# An antibody Fv against the ribosomal silencing factor RsfS

The target was ribosomal silencing factor RsfS from Bacillales: MTLDLVEVAKLAVQAAEEKKAVRPVILDIQGLSVIADYFVIASGHSEKQVQSIATGVKDSLEEAGVHVRGVEGYDQGRWVLIDAGDVVIHIFHRDERDFYDLERLWGDAKTVGVQ

The starting Fv, numbered sequentially along each chain, was: VH: EVKLEESGGGLVQPGGSMKLSCAASGFSFSGQIDDWVRQSPEKGLEWVAEIYDVLGIPAIHYAESVKGRFTVSRDDSKSSVYLQMNSLRAEDTGIYYCSGGNQMYWGQGTLVTVSA VL: QVVLTQSPGIMSASPGEKVTITCSASSSVSKIYWFQQKPGTSPKLWIYSTSNLISGVPARFRGSGSGTSYSLTISRMEAEDAATYYCQQQGSNTITFGGGTKLEIK

The predicted pose of the binder on its target:
Amino acid sequence: MTLDLVEVAKLAVQAAEEKKAVRPVILDIQGLSVIADYFVIASGHSEKQVQSIATGVKDSLEEAGVHVRGVEGYDQGRWVLIDAGDVVIHIFHRDERDFYDLERLWGDAKTVGVQ
Amino acid sequence: EVKLEESGGGLVQPGGSMKLSCAASGFSFSGQIDDWVRQSPEKGLEWVAEIYDVLGIPAIHYAESVKGRFTVSRDDSKSSVYLQMNSLRAEDTGIYYCSGGNQMYWGQGTLVTVSA
Amino acid sequence: QVVLTQSPGIMSASPGEKVTITCSASSSVSKIYWFQQKPGTSPKLWIYSTSNLISGVPARFRGSGSGTSYSLTISRMEAEDAATYYCQQQGSNTITFGGGTKLEIK
Repeated sequence: MTLDLVEVAKLAVQAAEEKKAVRPVILDIQGLSVIADYFVIASGHSEKQVQSIATGVKDSLEEAGVHVRGVEGYDQGRWVLIDAGDVVIHIFHRDERDFYDLERLWGDAKTVGVQ
Repeated sequence: EVKLEESGGGLVQPGGSMKLSCAASGFSFSGQIDDWVRQSPEKGLEWVAEIYDVLGIPAIHYAESVKGRFTVSRDDSKSSVYLQMNSLRAEDTGIYYCSGGNQMYWGQGTLVTVSA
Repeated sequence: QVVLTQSPGIMSASPGEKVTITCSASSSVSKIYWFQQKPGTSPKLWIYSTSNLISGVPARFRGSGSGTSYSLTISRMEAEDAATYYCQQQGSNTITFGGGTKLEIK
């Protein structure tokens, strides 16, 4: 069974919400990058919660047949990167999210509505 | 210990070109946001350009005053960021800093002087 | 394009005085960053996201504000606080600095 890319991004958001992630968003970066199509950005209040969110997202994607190529930053729990190919998931500690503000950096990207 | 070092500054004629380099060490985390910021007595601090690059996915922005003339680029294999400056003008004169980690870390600056 | 106007441009304060530096934005912004710079050195990020002190910044510093009006406050001036302070906003496609406030010790 194969999900299209926006559905992969939405599944990541659902998984993050199950772990009580703060303000998960999907950025449509098609046309802004040839390497990936969507960013998912969410945050947790603590390093432990960030790790829990990241594990939840990775497990949910893999259960749905989505190949996760790699995970970076898990041990620190400050900025975890989950590489699902054309969908890249960013799970931040809330302080790091405010500090790096990737949504500003990709401000030309369209936000995809989540349900 | 994070260390940034700019190089490549000097004297250049109006209309000329120059390439600045910023070498980084002590960074252990990809996904850095790097900026070029310049400073002059007349204008104070002025942001020039930024590049964010994680997993080869760049976001690049320029100040309006340099757009079309300056190009920022990044070589992760050399832990370096570059600023190619073309069509230089007198108002581009200043100390050029590179910064990393969304301006958490700063180099000591390299002086660029644009004068006939 | 957001223009940041700092006030005052230059000020002096005696040790122990409360210092307030303001940063006004030409249109509403969500947060402001503050930098400290001493002569002959690079700027240092001092306060991020309006009110969060960078590690090592003395607790006498405080950032506050919202919308178009932001401030940096030093509850009791110390000699080491003499520096130029810049505010900054980070927008979608551009970053702008205020003109700076030079703070001198009396």

All structures and outcomes here were computed, and none was tested experimentally.

## Step 1. Heavy D34P, Y52M, I57S and M104K

With heavy D34P, Y52M, I57S and M104K together, predicted binding was weaker than for the starting design. The variant could not be placed reliably on the target. In CDR-H2, heavy Y52 had rested against target W79, L102 and L105, and heavy I57 against I35, A36, F39 and W106. Heavy M104 had touched target F99, while heavy D34 had no lasting contact. Lost hydrophobic packing was a plausible cause, but no single mutation could be blamed.

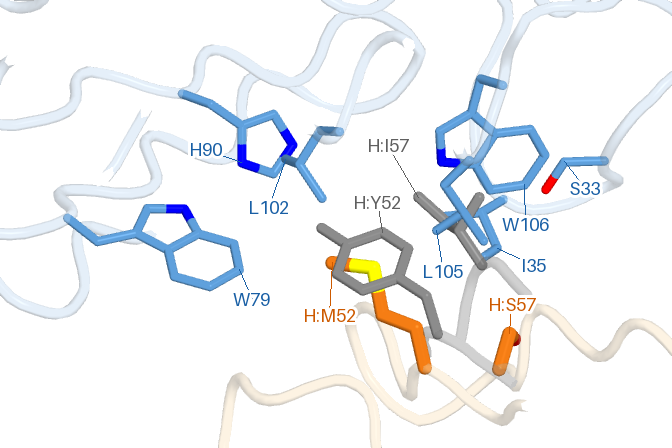
Heavy Y52M and I57S near target I35, W79, L105 and W106, with old side chains gray, new ones orange and target residues blue. The close-ups each come from a single predicted structure, whose polar contacts are dashed; the text follows the consensus of the predictions, so the two can differ.

## Step 2. Heavy S30M and G101D

The pair heavy S30M and G101D increased predicted affinity greatly. In CDR-H1, methionine exchanged the serine's hydrogen bond to target E72 for packing against the strand residues W79 and L81. In CDR-H3, where glycine had only grazed target F99 and Y100, aspartate lay against Y100 and hydrogen-bonded to it. Either better-filled site could have supplied the gain. Both mutations were carried forward.

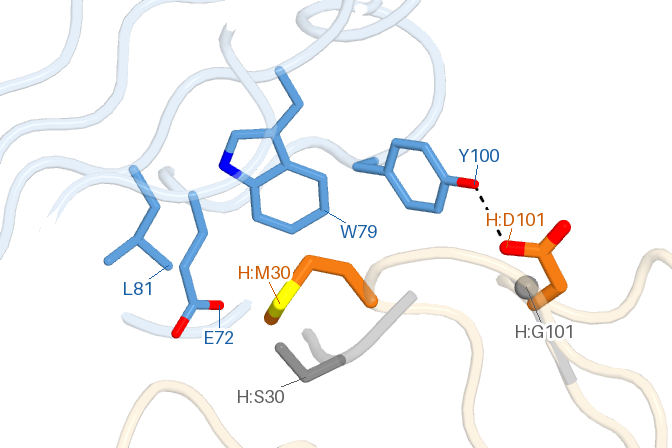
Heavy S30M and G101D with target E72, W79, L81 and Y100.

## Step 3. Light S49D

Light S49D was predicted to be harmful. The CDR-L2 serine had formed a hydrogen bond with target D98, whereas aspartate set one negative charge beside another. The salt bridge from light K31 to D98 also disappeared. Repulsion was the likely explanation, and the serine stayed.

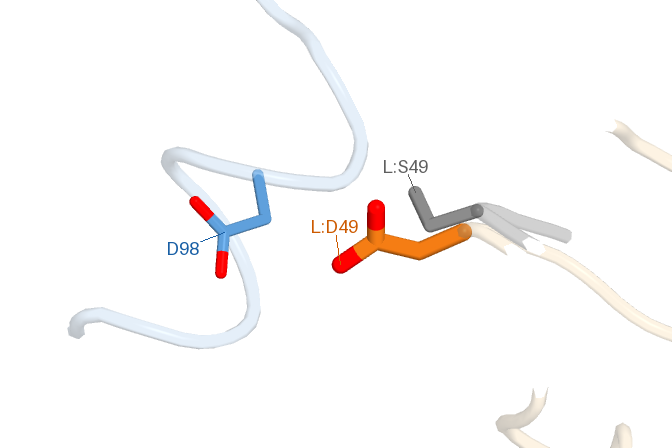
Light S49D beside target D98.

## Step 4. Heavy I57S

Heavy I57S, now on its own, was predicted to bind much more weakly than the best design so far. Isoleucine had nestled among target I29, I35, A36, F39 and W106. Serine retained only F39 from this group and added a hydrogen bond to target S33, while heavy P58 lost its backbone bond to W106. A small polar group apparently could not replace the buried hydrocarbon, and the mutation was dropped.

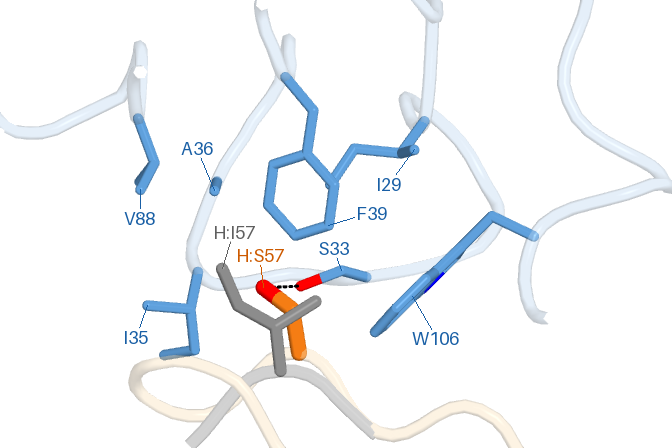
Heavy I57S among target I29, S33, I35, A36, F39 and W106.

## Step 5. Light G91A

Light G91A left predicted affinity essentially unchanged. This CDR-L3 position hydrogen-bonded to target R104 through its backbone both before and after, so the added methyl group seemed to matter little. Glycine was retained.

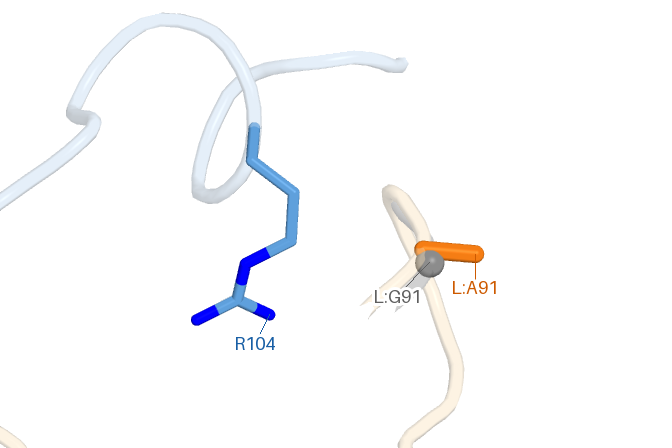
Light G91A next to target R104.

## Step 6. Heavy E50S, L55K, P58I and M104F

For heavy E50S, L55K, P58I and M104F combined, the predicted effect was strongly negative. Serine gave up heavy E50's salt bridge with target R104 and its contact with L105. Lysine at heavy 55 reached target E72 for a new salt bridge and stayed against L81 and D83, but left V88. Heavy I58 lacked the proline's backbone bond to target W106, and heavy F104 only brushed F99, where methionine had packed. The new ion pair evidently did not offset the rest, although individual costs could not be separated. None was kept.

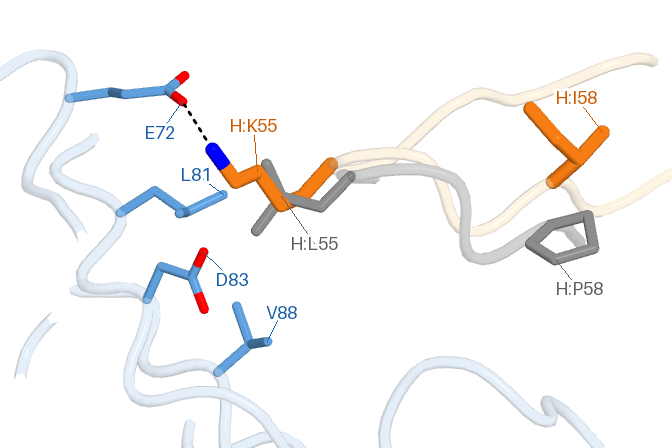
Heavy L55K and P58I with target E72, L81, D83 and V88.

## Step 7. Heavy N102D

Predicted binding became far weaker with heavy N102D. The CDR-H3 asparagine had lain against target F99 and hydrogen-bonded to its backbone, but the variant had no dependable binding mode. Since the two side chains are nearly the same shape, the likely problem was a negative charge against an aromatic surface, directly after heavy D101. The mutation was discarded.

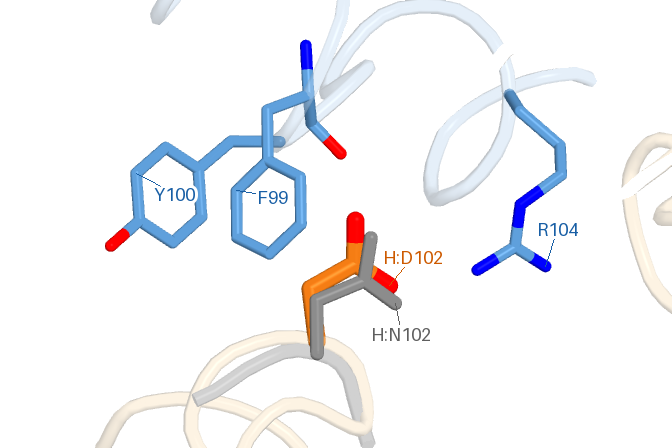
Heavy N102D, laid onto the earlier design's pose, with target F99, Y100 and R104.

## Step 8. Heavy P58L

The heavy P58L variant was predicted to bind more tightly. The contacts did not explain this: the backbone hydrogen bond to target W106 vanished, leucine only skimmed L32 and W106, and heavy E50 no longer packed against target L105. Removing proline may have let CDR-H2 settle differently. This variant became the best design so far.

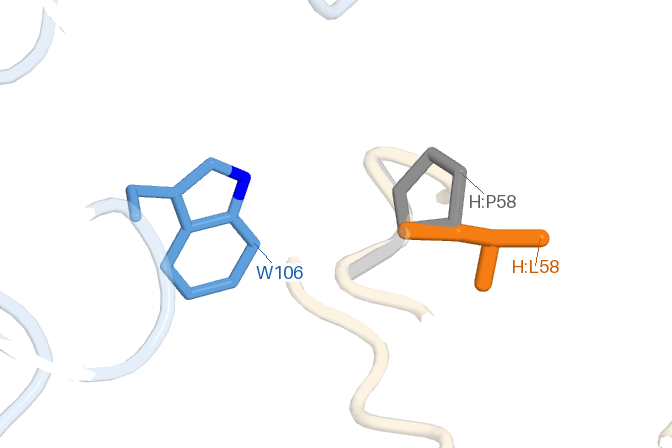
Heavy P58L near target W106.

## Step 9. Heavy Y52F

Heavy Y52F was predicted to be harmless, with no clear benefit. Phenylalanine met the same target residues as tyrosine, namely W79, L102, L105 and W106, suggesting that the ring did the work and the hydroxyl was dispensable. The mutation was not adopted at this step.

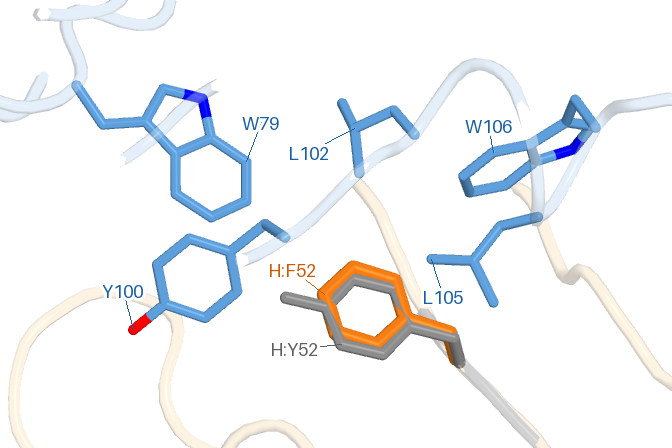
Heavy Y52F among target W79, L102, L105 and W106.

## Step 10. Heavy L55F and L58V

When heavy L55F and L58V were introduced, predicted affinity decreased. Phenylalanine preserved the leucine's contacts with target L81, D83 and V88 and extended to E72, while valine kept just a glancing contact with W106. The ring may have fitted the strands less well, or the β-branched valine may have constrained CDR-H2, but the contacts did not settle this. Both leucines remained.

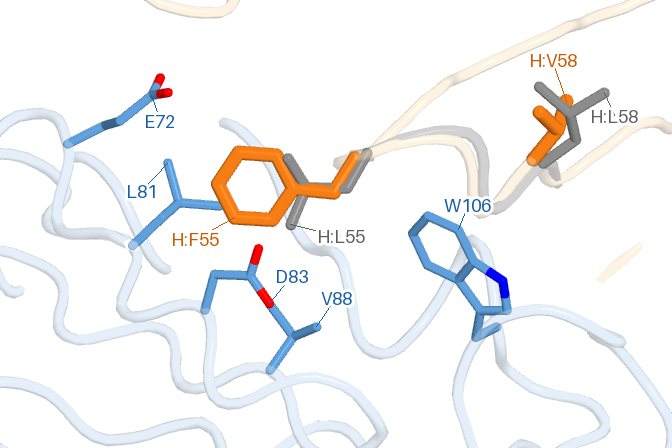
Heavy L55F and L58V with target E72, L81, D83, V88 and W106.

## Step 11. Heavy Y52F, D53S and N102M with light Q90R

Combining heavy Y52F, D53S and N102M with light Q90R had a positive predicted effect. Heavy M102 lay against target F99 and Y100 without the asparagine's hydrogen bond, and light R90 still packed against target R104 without the glutamine's. Heavy F52 lost touch with target L102, heavy 53 made no lasting contact as either residue, and heavy E50 regained target L105.

Because Y52F alone had been neutral, the gain probably involved the other mutations. Methionine plausibly suited the aromatic pair, but its share was not isolated. All four were carried forward.

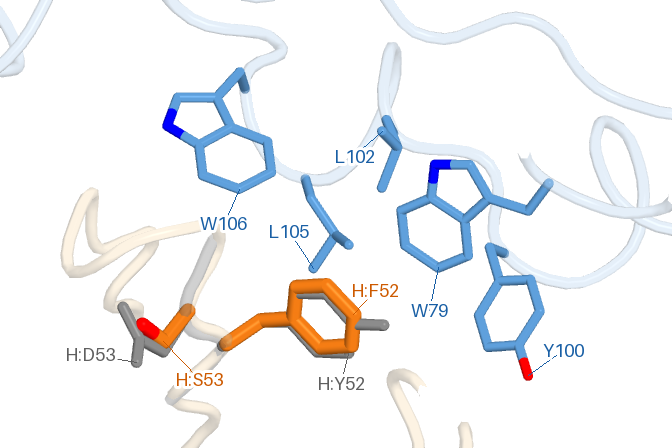
Heavy Y52F and D53S near target W79, L102, L105 and W106.

## Step 12. Heavy A59F

Heavy A59F caused a large decrease in predicted affinity. The phenylalanine touched target L105 and W106, as alanine had, but other contacts broke: heavy E50 with L105, heavy F52 with W106 and heavy V54 with H90. The ring was probably too bulky and pushed CDR-H2 out of place. Alanine was kept.

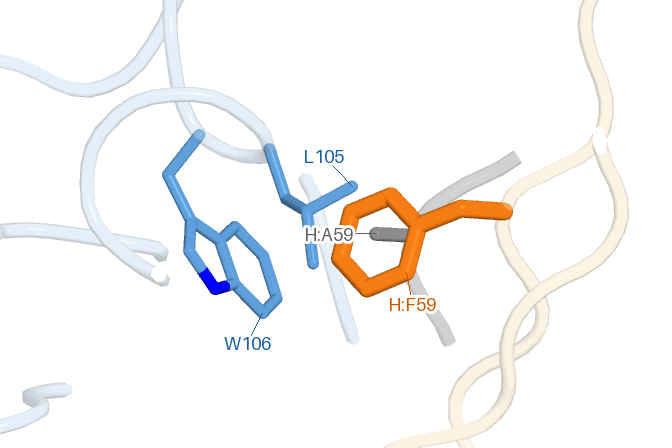
Heavy A59F against target L105 and W106.

## Step 13. Light G91D

With light G91D, predicted binding was about the same. Despite its opposite charge, aspartate formed no salt bridge with target R104 and hardly reached it. The backbone hydrogen bond to R104 passed from light 91 to light R90, which may have cushioned the change. The mutation was set aside.

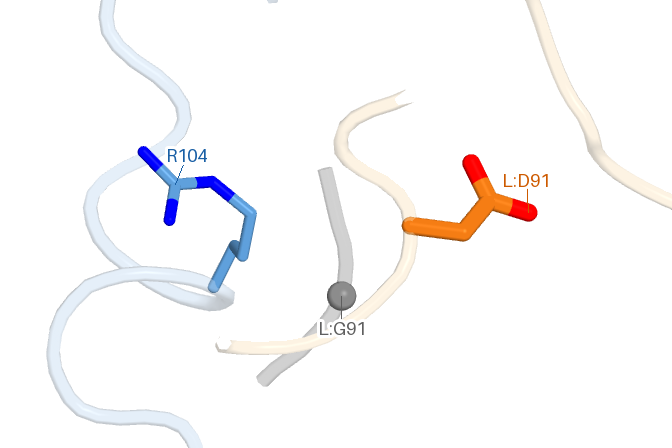
Light G91D beside target R104.

## Step 14. Light K31H

The predicted effect of light K31H was negligible. The CDR-L1 lysine had formed a salt bridge with target D101, and histidine held no steady contact. That ion pair apparently contributed little, as is common for charges exposed to water. The best design so far kept its lysine.

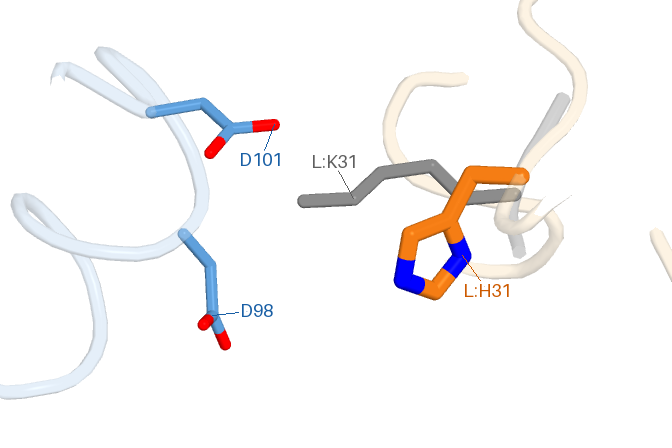
Light K31H with target D98 and D101.

## Step 15. Heavy V54I with light R90K, G91K and S92A

Heavy V54I with light R90K, G91K and S92A produced no appreciable change in predicted affinity. Isoleucine added target W79 and L102 to the valine's contacts with F39, H90 and W106. Light K90 packed against target R104 but brought a like charge close, and light K91 scarcely touched it. Light A92 took over the backbone bond to R104 and gave up the serine's contact with target G107. Gains and losses may have cancelled, or all may have been small. None was retained.

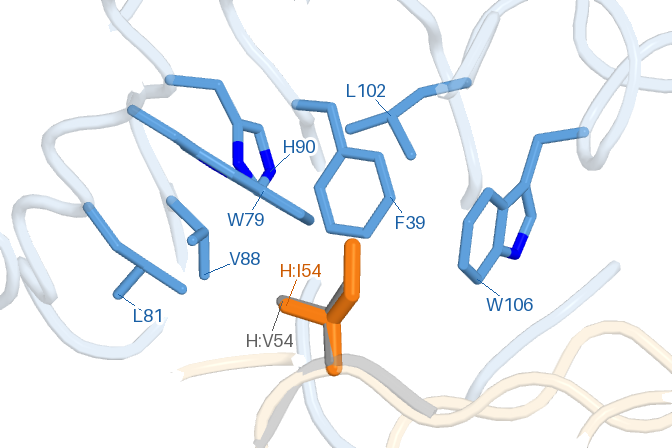
Heavy V54I among target F39, W79, H90, L102 and W106.

## The resulting design

The best design overall came from step 11. It carried heavy S30M, Y52F, D53S, P58L, G101D and N102M with light Q90R, had a confidently modelled interface, and was predicted to bind far more tightly than the starting Fv.

Its sequence was: VH: EVKLEESGGGLVQPGGSMKLSCAASGFSFMGQIDDWVRQSPEKGLEWVAEIFSVLGILAIHYAESVKGRFTVSRDDSKSSVYLQMNSLRAEDTGIYYCSGDMQMYWGQGTLVTVSA VL: QVVLTQSPGIMSASPGEKVTITCSASSSVSKIYWFQQKPGTSPKLWIYSTSNLISGVPARFRGSGSGTSYSLTISRMEAEDAATYYCQQRGSNTITFGGGTKLEIK

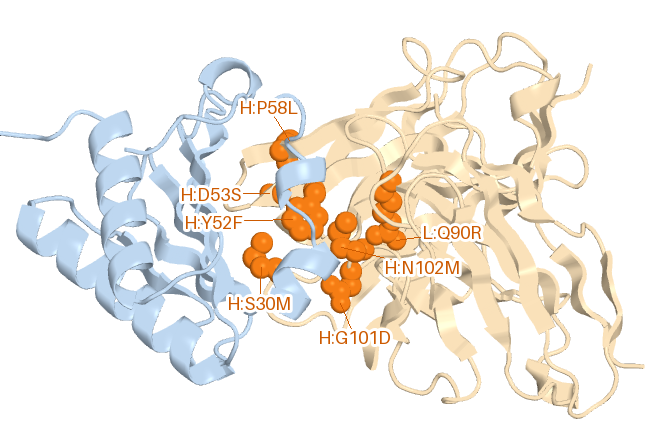
The whole final complex, with the target pale blue, the binder pale orange and side chains that differ from the start as orange spheres.

## What RsfS asks of a binder

The predictions favored a largely hydrophobic CDR-H2 spread across target F39, W79, L81, L105 and W106. Heavy 57 needed nonpolar bulk such as isoleucine, heavy 52 accepted either tyrosine or phenylalanine, and heavy 59 did much better with alanine than with a ring. Leucine was preferred to proline at heavy 58. Heavy L55 and the E50 salt bridge to target R104 seemed worth preserving, though both were changed only in combinations.

Favored combinations also placed heavy M30 on target W79 and L81, heavy D101 at target Y100, and the uncharged heavy M102 against target F99 and Y100. Light 31 and 91 were more permissive.

The clearest things to avoid were a small polar residue at heavy 57, bulk at heavy 59, and aspartate at heavy 102 or at light 49, opposite target D98. A close nonpolar fit generally appeared to count for more than an added hydrogen bond or salt bridge.